Scientist: The target is a MarR family protein from Eubacteriales: MNKMRVGRELRSLNNMIRRYFEFSSHRKEIETVTGNNGWIISFVADRAGQDIYQKDIEDYFTITRSTASRVLSLMEQKGLIERQAVAQDARLKKIVLTPKALEIRGLMLEDAKKMEYTLIQGFTEEEIKTLLSYLERMKTNITNLQEEQ

The starting design is a 94-residue minibinder: SEEDEKEEEEALKLYRKTARAMAEGKTGGKTKKELAREFLEYLKSLKHPDIKKGAENIDAALKAGDKKLARQYAGQGPTPQIRLMGLFLAQYAN

How does it sit?

Colleague: Binder helices 1 and 5 lie against the target helix running through Pro99, Leu102 and Glu110, while binder Arg71, on helix 4, reaches target Asp51 in a loop. All structures and outcomes here are computed, not measured.

Scientist: The first round changes binder tyrosine 15 to tryptophan and arginine 16 to tyrosine. How does predicted binding compare?

Colleague: Roughly level, so the starting design remains the incumbent. Trp15 still packs against target Leu102 but loses the hydrogen bond to its backbone. Tyr16 trades a salt bridge with target Glu110 for hydrogen bonds to the Gly106 and Leu107 backbone. Gains and losses may cancel.

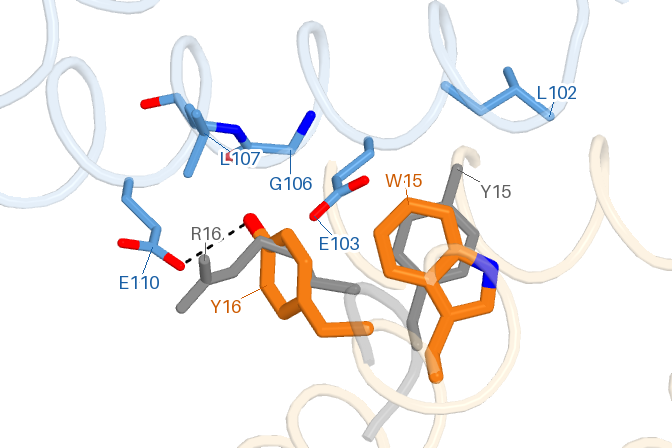
Tyrosine 15 to tryptophan and arginine 16 to tyrosine near target Leu102, Gly106 and Glu110, with old side chains gray, new ones orange and target residues blue. Each close-up shows one of several predicted models, with close polar atoms joined by dashes; some don't hold up in repeat predictions, and the text doesn't count them.

Scientist: Verdict on tyrosine 15 to serine with tyrosine 92 to arginine?

Colleague: Highly detrimental in the prediction, with no reliable pose. Both tyrosines cover target Leu102, and binder Tyr92 also touches Pro99. Small or charged replacements may suit this nonpolar patch poorly.

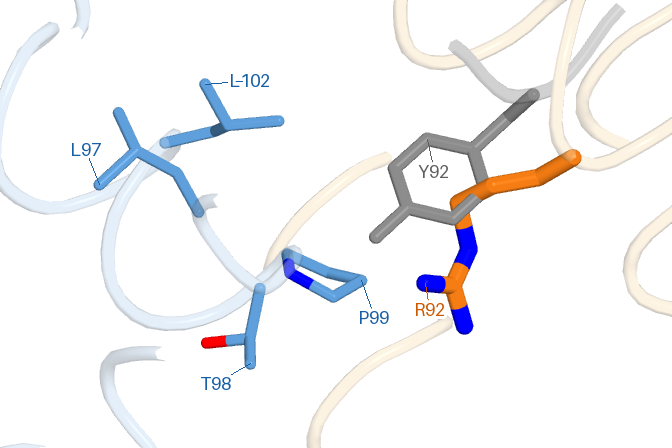
Tyrosine 92 to arginine, overlaid on the earlier pose, near target Leu97, Pro99 and Leu102.

Scientist: Will arginine 71 to methionine with leucine 87 to glutamine engage the target more strongly?

Colleague: No, far less strongly, as modelled. Met71 rests on target Ala48 and Gly49, without arginine's salt bridge to Asp51. Gln87 keeps target Ala48 and Leu102 but loses Ala45, and brings a polar amide among nonpolar groups. This round cannot separate the two edits.

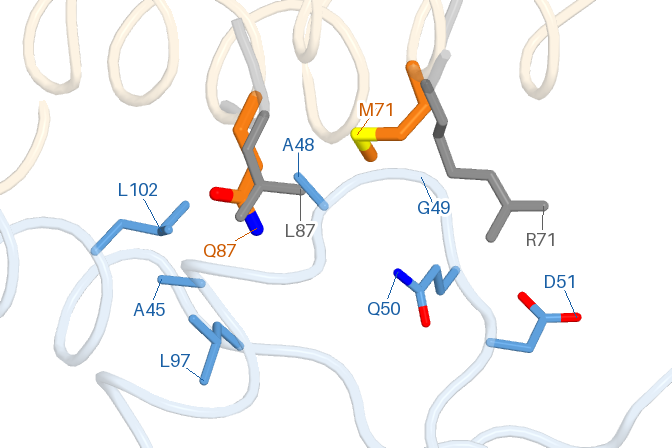
Arginine 71 to methionine and leucine 87 to glutamine near target Ala45, Ala48, Asp51 and Leu102.

Scientist: Glutamate 9 to aspartate would impair recognition. True?

Colleague: Not true; predicted recognition improves, and this becomes the incumbent. Glu9 has no lasting contact, whereas Asp9 forms a salt bridge with target Lys113 and a hydrogen bond with Tyr117. The shorter side chain probably positions the same charge better.

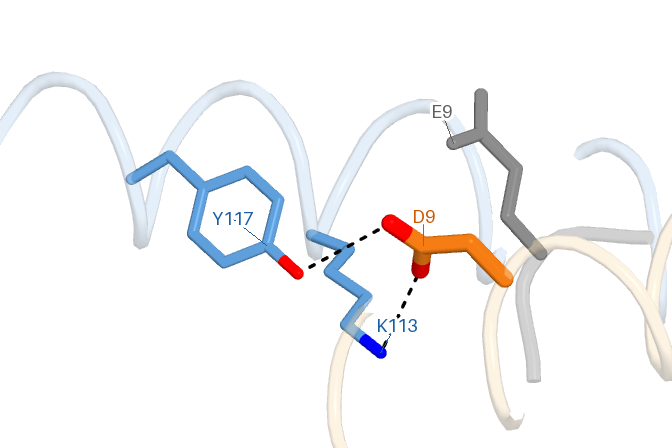
Glutamate 9 to aspartate near target Lys113 and Tyr117.

Scientist: Is binding enhanced by arginine 20 to glutamine with arginine 83 to tyrosine?

Colleague: No, predicted binding is greatly diminished, and the pose becomes uncertain. Binder Arg20 pairs with target Glu29 and Glu103, salt bridges that neutral glutamine cannot make. Binder Arg83 only grazes target Asp46 and Ala48. Losing positive charge near these acids may be the cost.

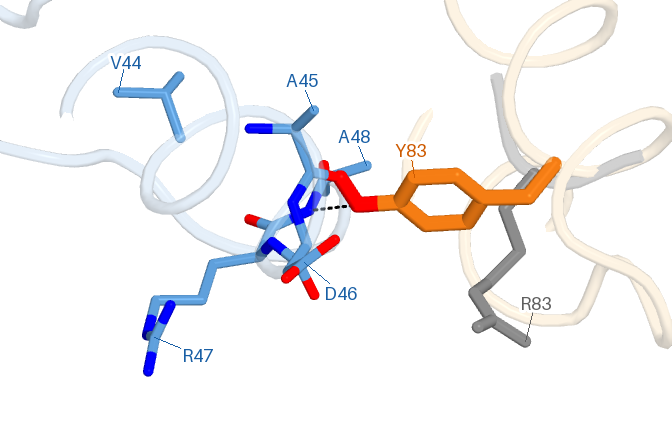
Arginine 83 to tyrosine near target Asp46 and Ala48.

Scientist: Is methionine 22 to valine with leucine 87 to alanine expected to increase affinity?

Colleague: No, a large decrease is expected, with no dependable placement. Binder Met22 lies against target Pro99, and Leu87 against Ala45, Ala48 and Leu102. The shorter replacements could leave gaps.

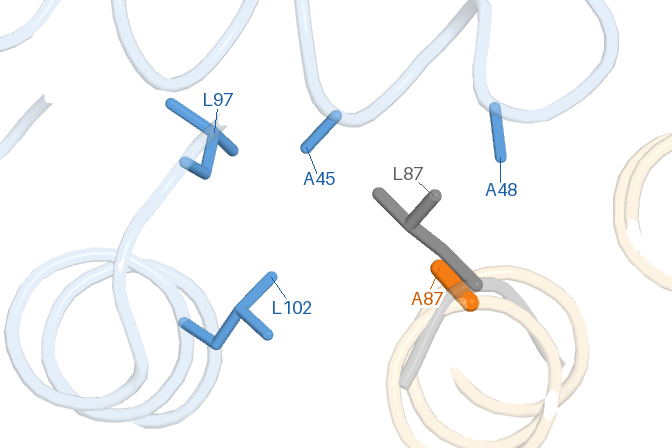
Leucine 87 to alanine near target Ala45, Ala48 and Leu102.

Scientist: How does leucine 40 to alanine stack up?

Colleague: About level in predicted binding, so it isn't kept. Neither residue, on binder helix 2, makes sustained contact with the target.

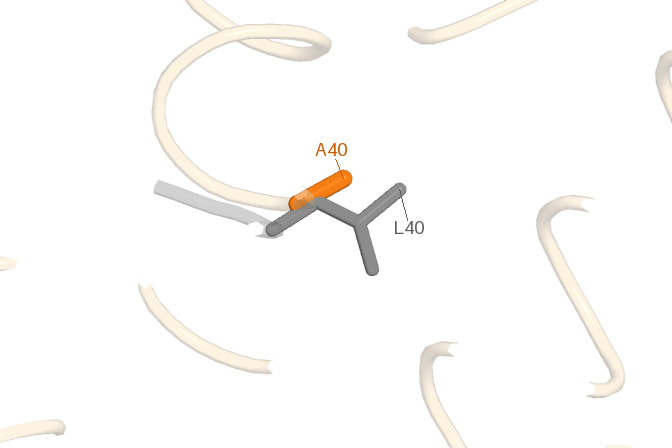
Leucine 40 to alanine, with no target residue close enough to draw.

Scientist: Your verdict on arginine 71 to lysine with leucine 84 to tyrosine?

Colleague: Predicted to be very detrimental, leaving no trustworthy pose. Lysine keeps the charge but may not reproduce arginine's hydrogen bonds to the backbone of target Ala48 and Gln50. Binder Leu84 sits against target Arg105 and Leu109, where tyrosine may be too bulky.

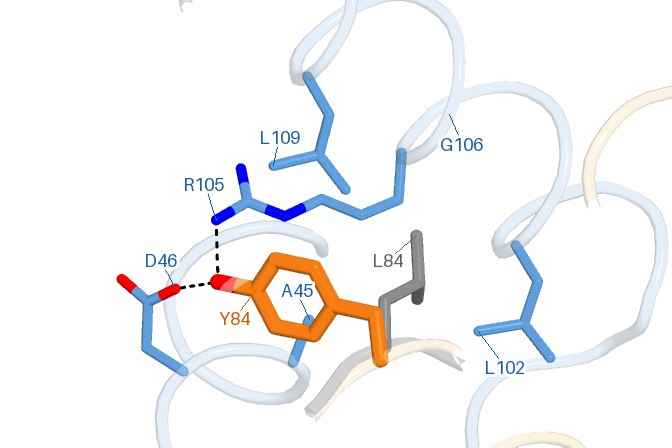
Leucine 84 to tyrosine near target Leu102, Arg105 and Leu109.

Scientist: Will tyrosine 15 to methionine with isoleucine 82 to methionine strengthen engagement?

Colleague: Yes, in the model, and both join Asp9 in the incumbent. Met15 only brushes target Leu102, giving up tyrosine's hydrogen bond, and position 82 has no stable target contact either way. Elsewhere, binder Glu5 gains a hydrogen bond to target Tyr117, Arg16 packs against Glu103, and Ala19 reaches Pro99. Helix 1 may settle better, though neither edit earns the credit alone.

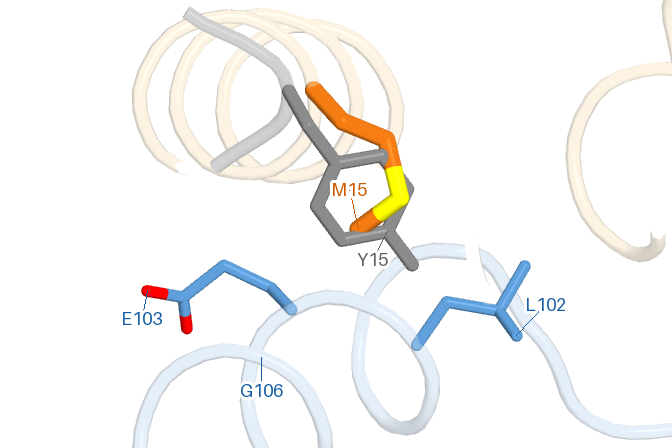
Tyrosine 15 to methionine near target Leu102, Glu103 and Gly106.

Scientist: Aspartate 9 to glutamate with methionine 15 to tyrosine would impair recognition. True?

Colleague: True, severely, by the prediction. Tyr15 regains its hydrogen bond to target Leu102, but Glu9 loses aspartate's bridge to Lys113. Binder Glu8 loses that partner too, and Arg16 packs less extensively. Of the earlier edits only Met82 remains, so it seems insufficient by itself.

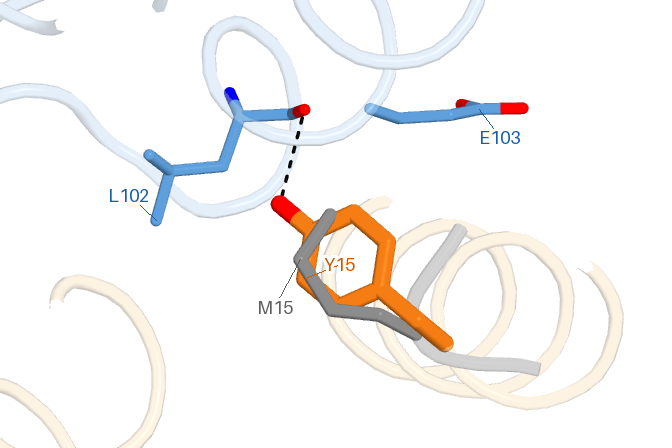
Methionine 15 to tyrosine near target Leu102 and Glu103.

Scientist: Does arginine 71 to methionine, alone, enhance binding?

Colleague: No, predicted binding is essentially unaltered, and the incumbent stays. Met71 exchanges the bridge to target Asp51 and arginine's hydrogen bonds for packing and a backbone hydrogen bond with Gly49. It also removes a positive charge near target Lys94. That tolerance points toward Gln87 as the third round's problem, although the background differs.

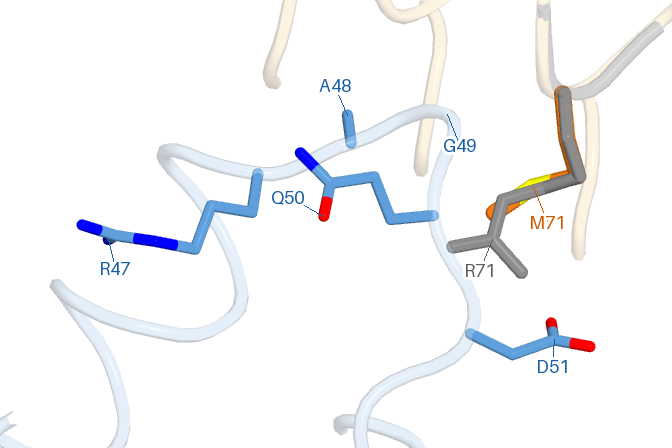
Arginine 71 to methionine near target Ala48, Gly49 and Asp51.

Scientist: Should phenylalanine 88 to leucine increase affinity?

Colleague: No real change is expected, so Phe88 stays. Both residues pack against target Leu102, although binder Tyr92 loses that contact. An aromatic ring seems unnecessary at 88.

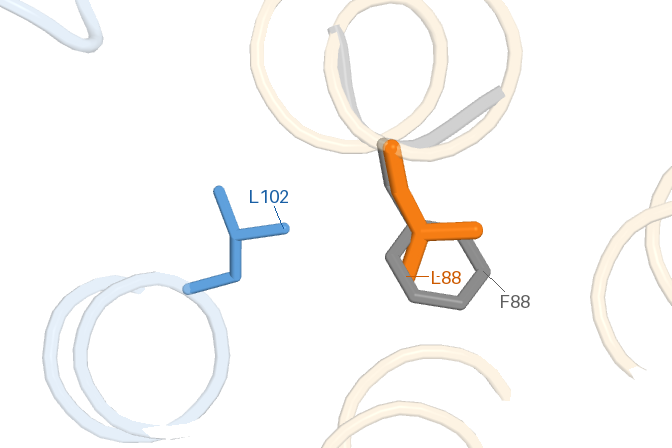
Phenylalanine 88 to leucine beside target Leu102.

Scientist: How does alanine 19 to methionine with alanine 74 to phenylalanine compare?

Colleague: Far behind the incumbent in predicted binding. Met19 adds target Leu102 to alanine's contacts with Pro99 and Glu103, while binder Tyr92 loses Leu102. Phe74 loses alanine's faint touch on target Ala48. Crowding is possible, but the contacts don't explain so large a drop.

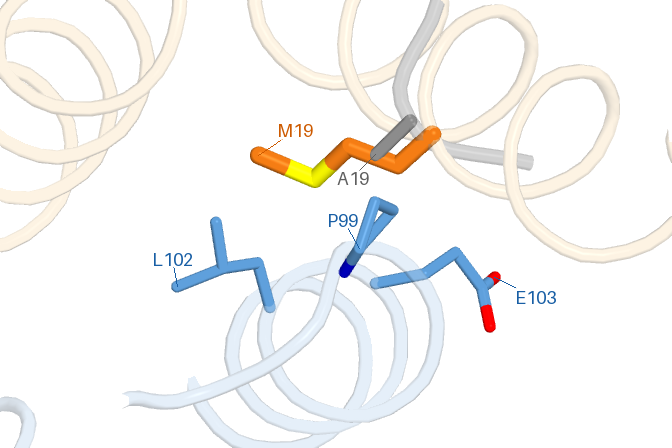
Alanine 19 to methionine near target Pro99, Leu102 and Glu103.

Scientist: And the verdict on alanine 74 to valine with phenylalanine 88 to arginine?

Colleague: Strongly detrimental, as computed, with no convincing pose. Arginine would put a charge where phenylalanine covers target Leu102. But both rounds enlarging binder Ala74, beside target Ala48, fare badly, so valine may contribute.

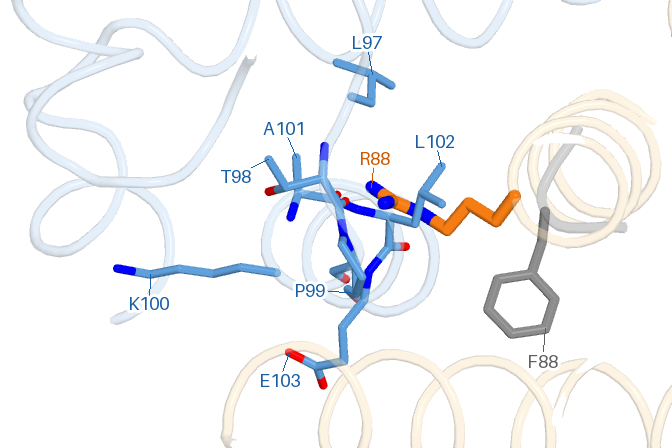
Phenylalanine 88 to arginine, overlaid on the earlier pose, near target Pro99 and Leu102.

Scientist: Will leucine 84 to arginine make the binder hold more strongly?

Colleague: No, the predicted hold is much weaker, and no pose is reliable. Binder Leu84 nestles among target Leu102, Arg105 and Leu109. Arginine would put a like charge near Arg105 and, like tyrosine earlier, is larger and more polar than this spot seems to accept.

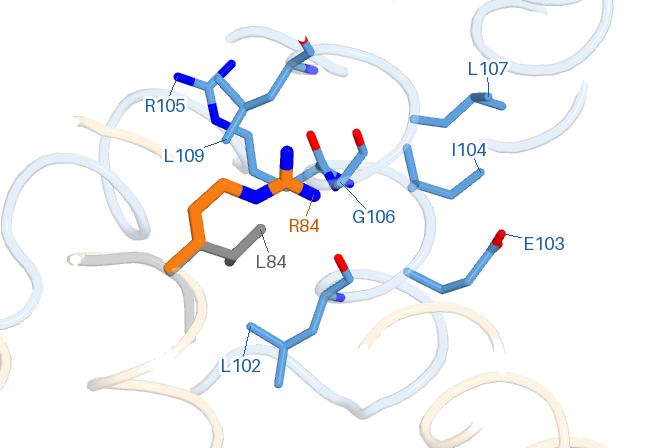
Leucine 84 to arginine, overlaid on the earlier pose, near target Leu102, Arg105 and Leu109.

Scientist: Leucine 12 to tryptophan with lysine 13 to glutamate would impair recognition. True?

Colleague: True, predicted recognition falls. Both original residues make only glancing contact. Trp12 packs against target Gly106 and Leu109 and hydrogen-bonds to Glu110, but Glu13 brings a negative charge near that same acid. Binder Glu8 also loses its bridge to target Lys113, and Arg16 loses packing. Repulsion or displacement may outweigh the new contacts.

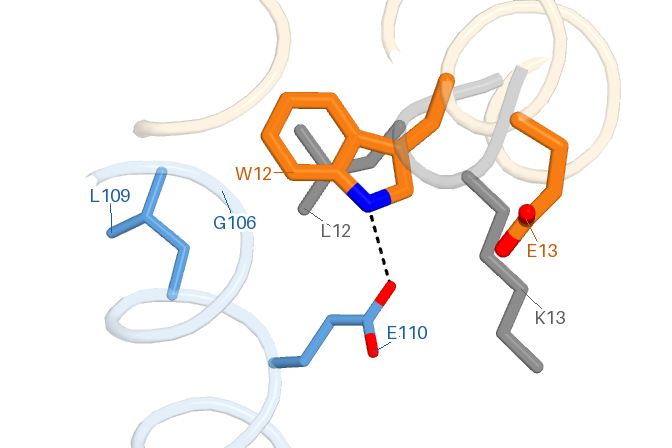
Leucine 12 to tryptophan and lysine 13 to glutamate near target Gly106, Leu109 and Glu110.

Scientist: Which design comes out best?

Colleague: The one carrying Asp9, Met15 and Met82. It is predicted to bind far better than the start, with a confidently modelled interface. Its sequence is: SEEDEKEEDEALKLMRKTARAMAEGKTGGKTKKELAREFLEYLKSLKHPDIKKGAENIDAALKAGDKKLARQYAGQGPTPQMRLMGLFLAQYAN

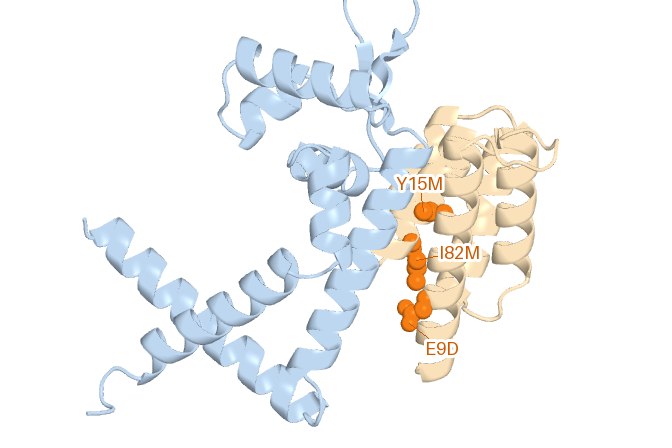
The final complex, with the target pale blue, the binder pale orange and side chains differing from the start as orange spheres.

Scientist: So what does this target want?

Colleague: The predictions favor nonpolar cover over target Ala48, Pro99, Leu102 and Leu109: binder leucines at 84 and 87, phenylalanine or leucine at 88, Met22 and Tyr92. Around that, they favor matched charges, with binder Arg16 and Arg20 facing target Glu103 and Glu110, and the short Asp9, alongside Glu8, facing Lys113. Methionine at 15 is favored in combination with Met82, while 71 accepts arginine or methionine.

They disfavor arginine at 84 most directly. Paired edits also caution against polar or charged residues at 87, 88 and 92, shrinking 22 or 87, enlarging Ala19 or Ala74, and placing an acid beside target Glu110.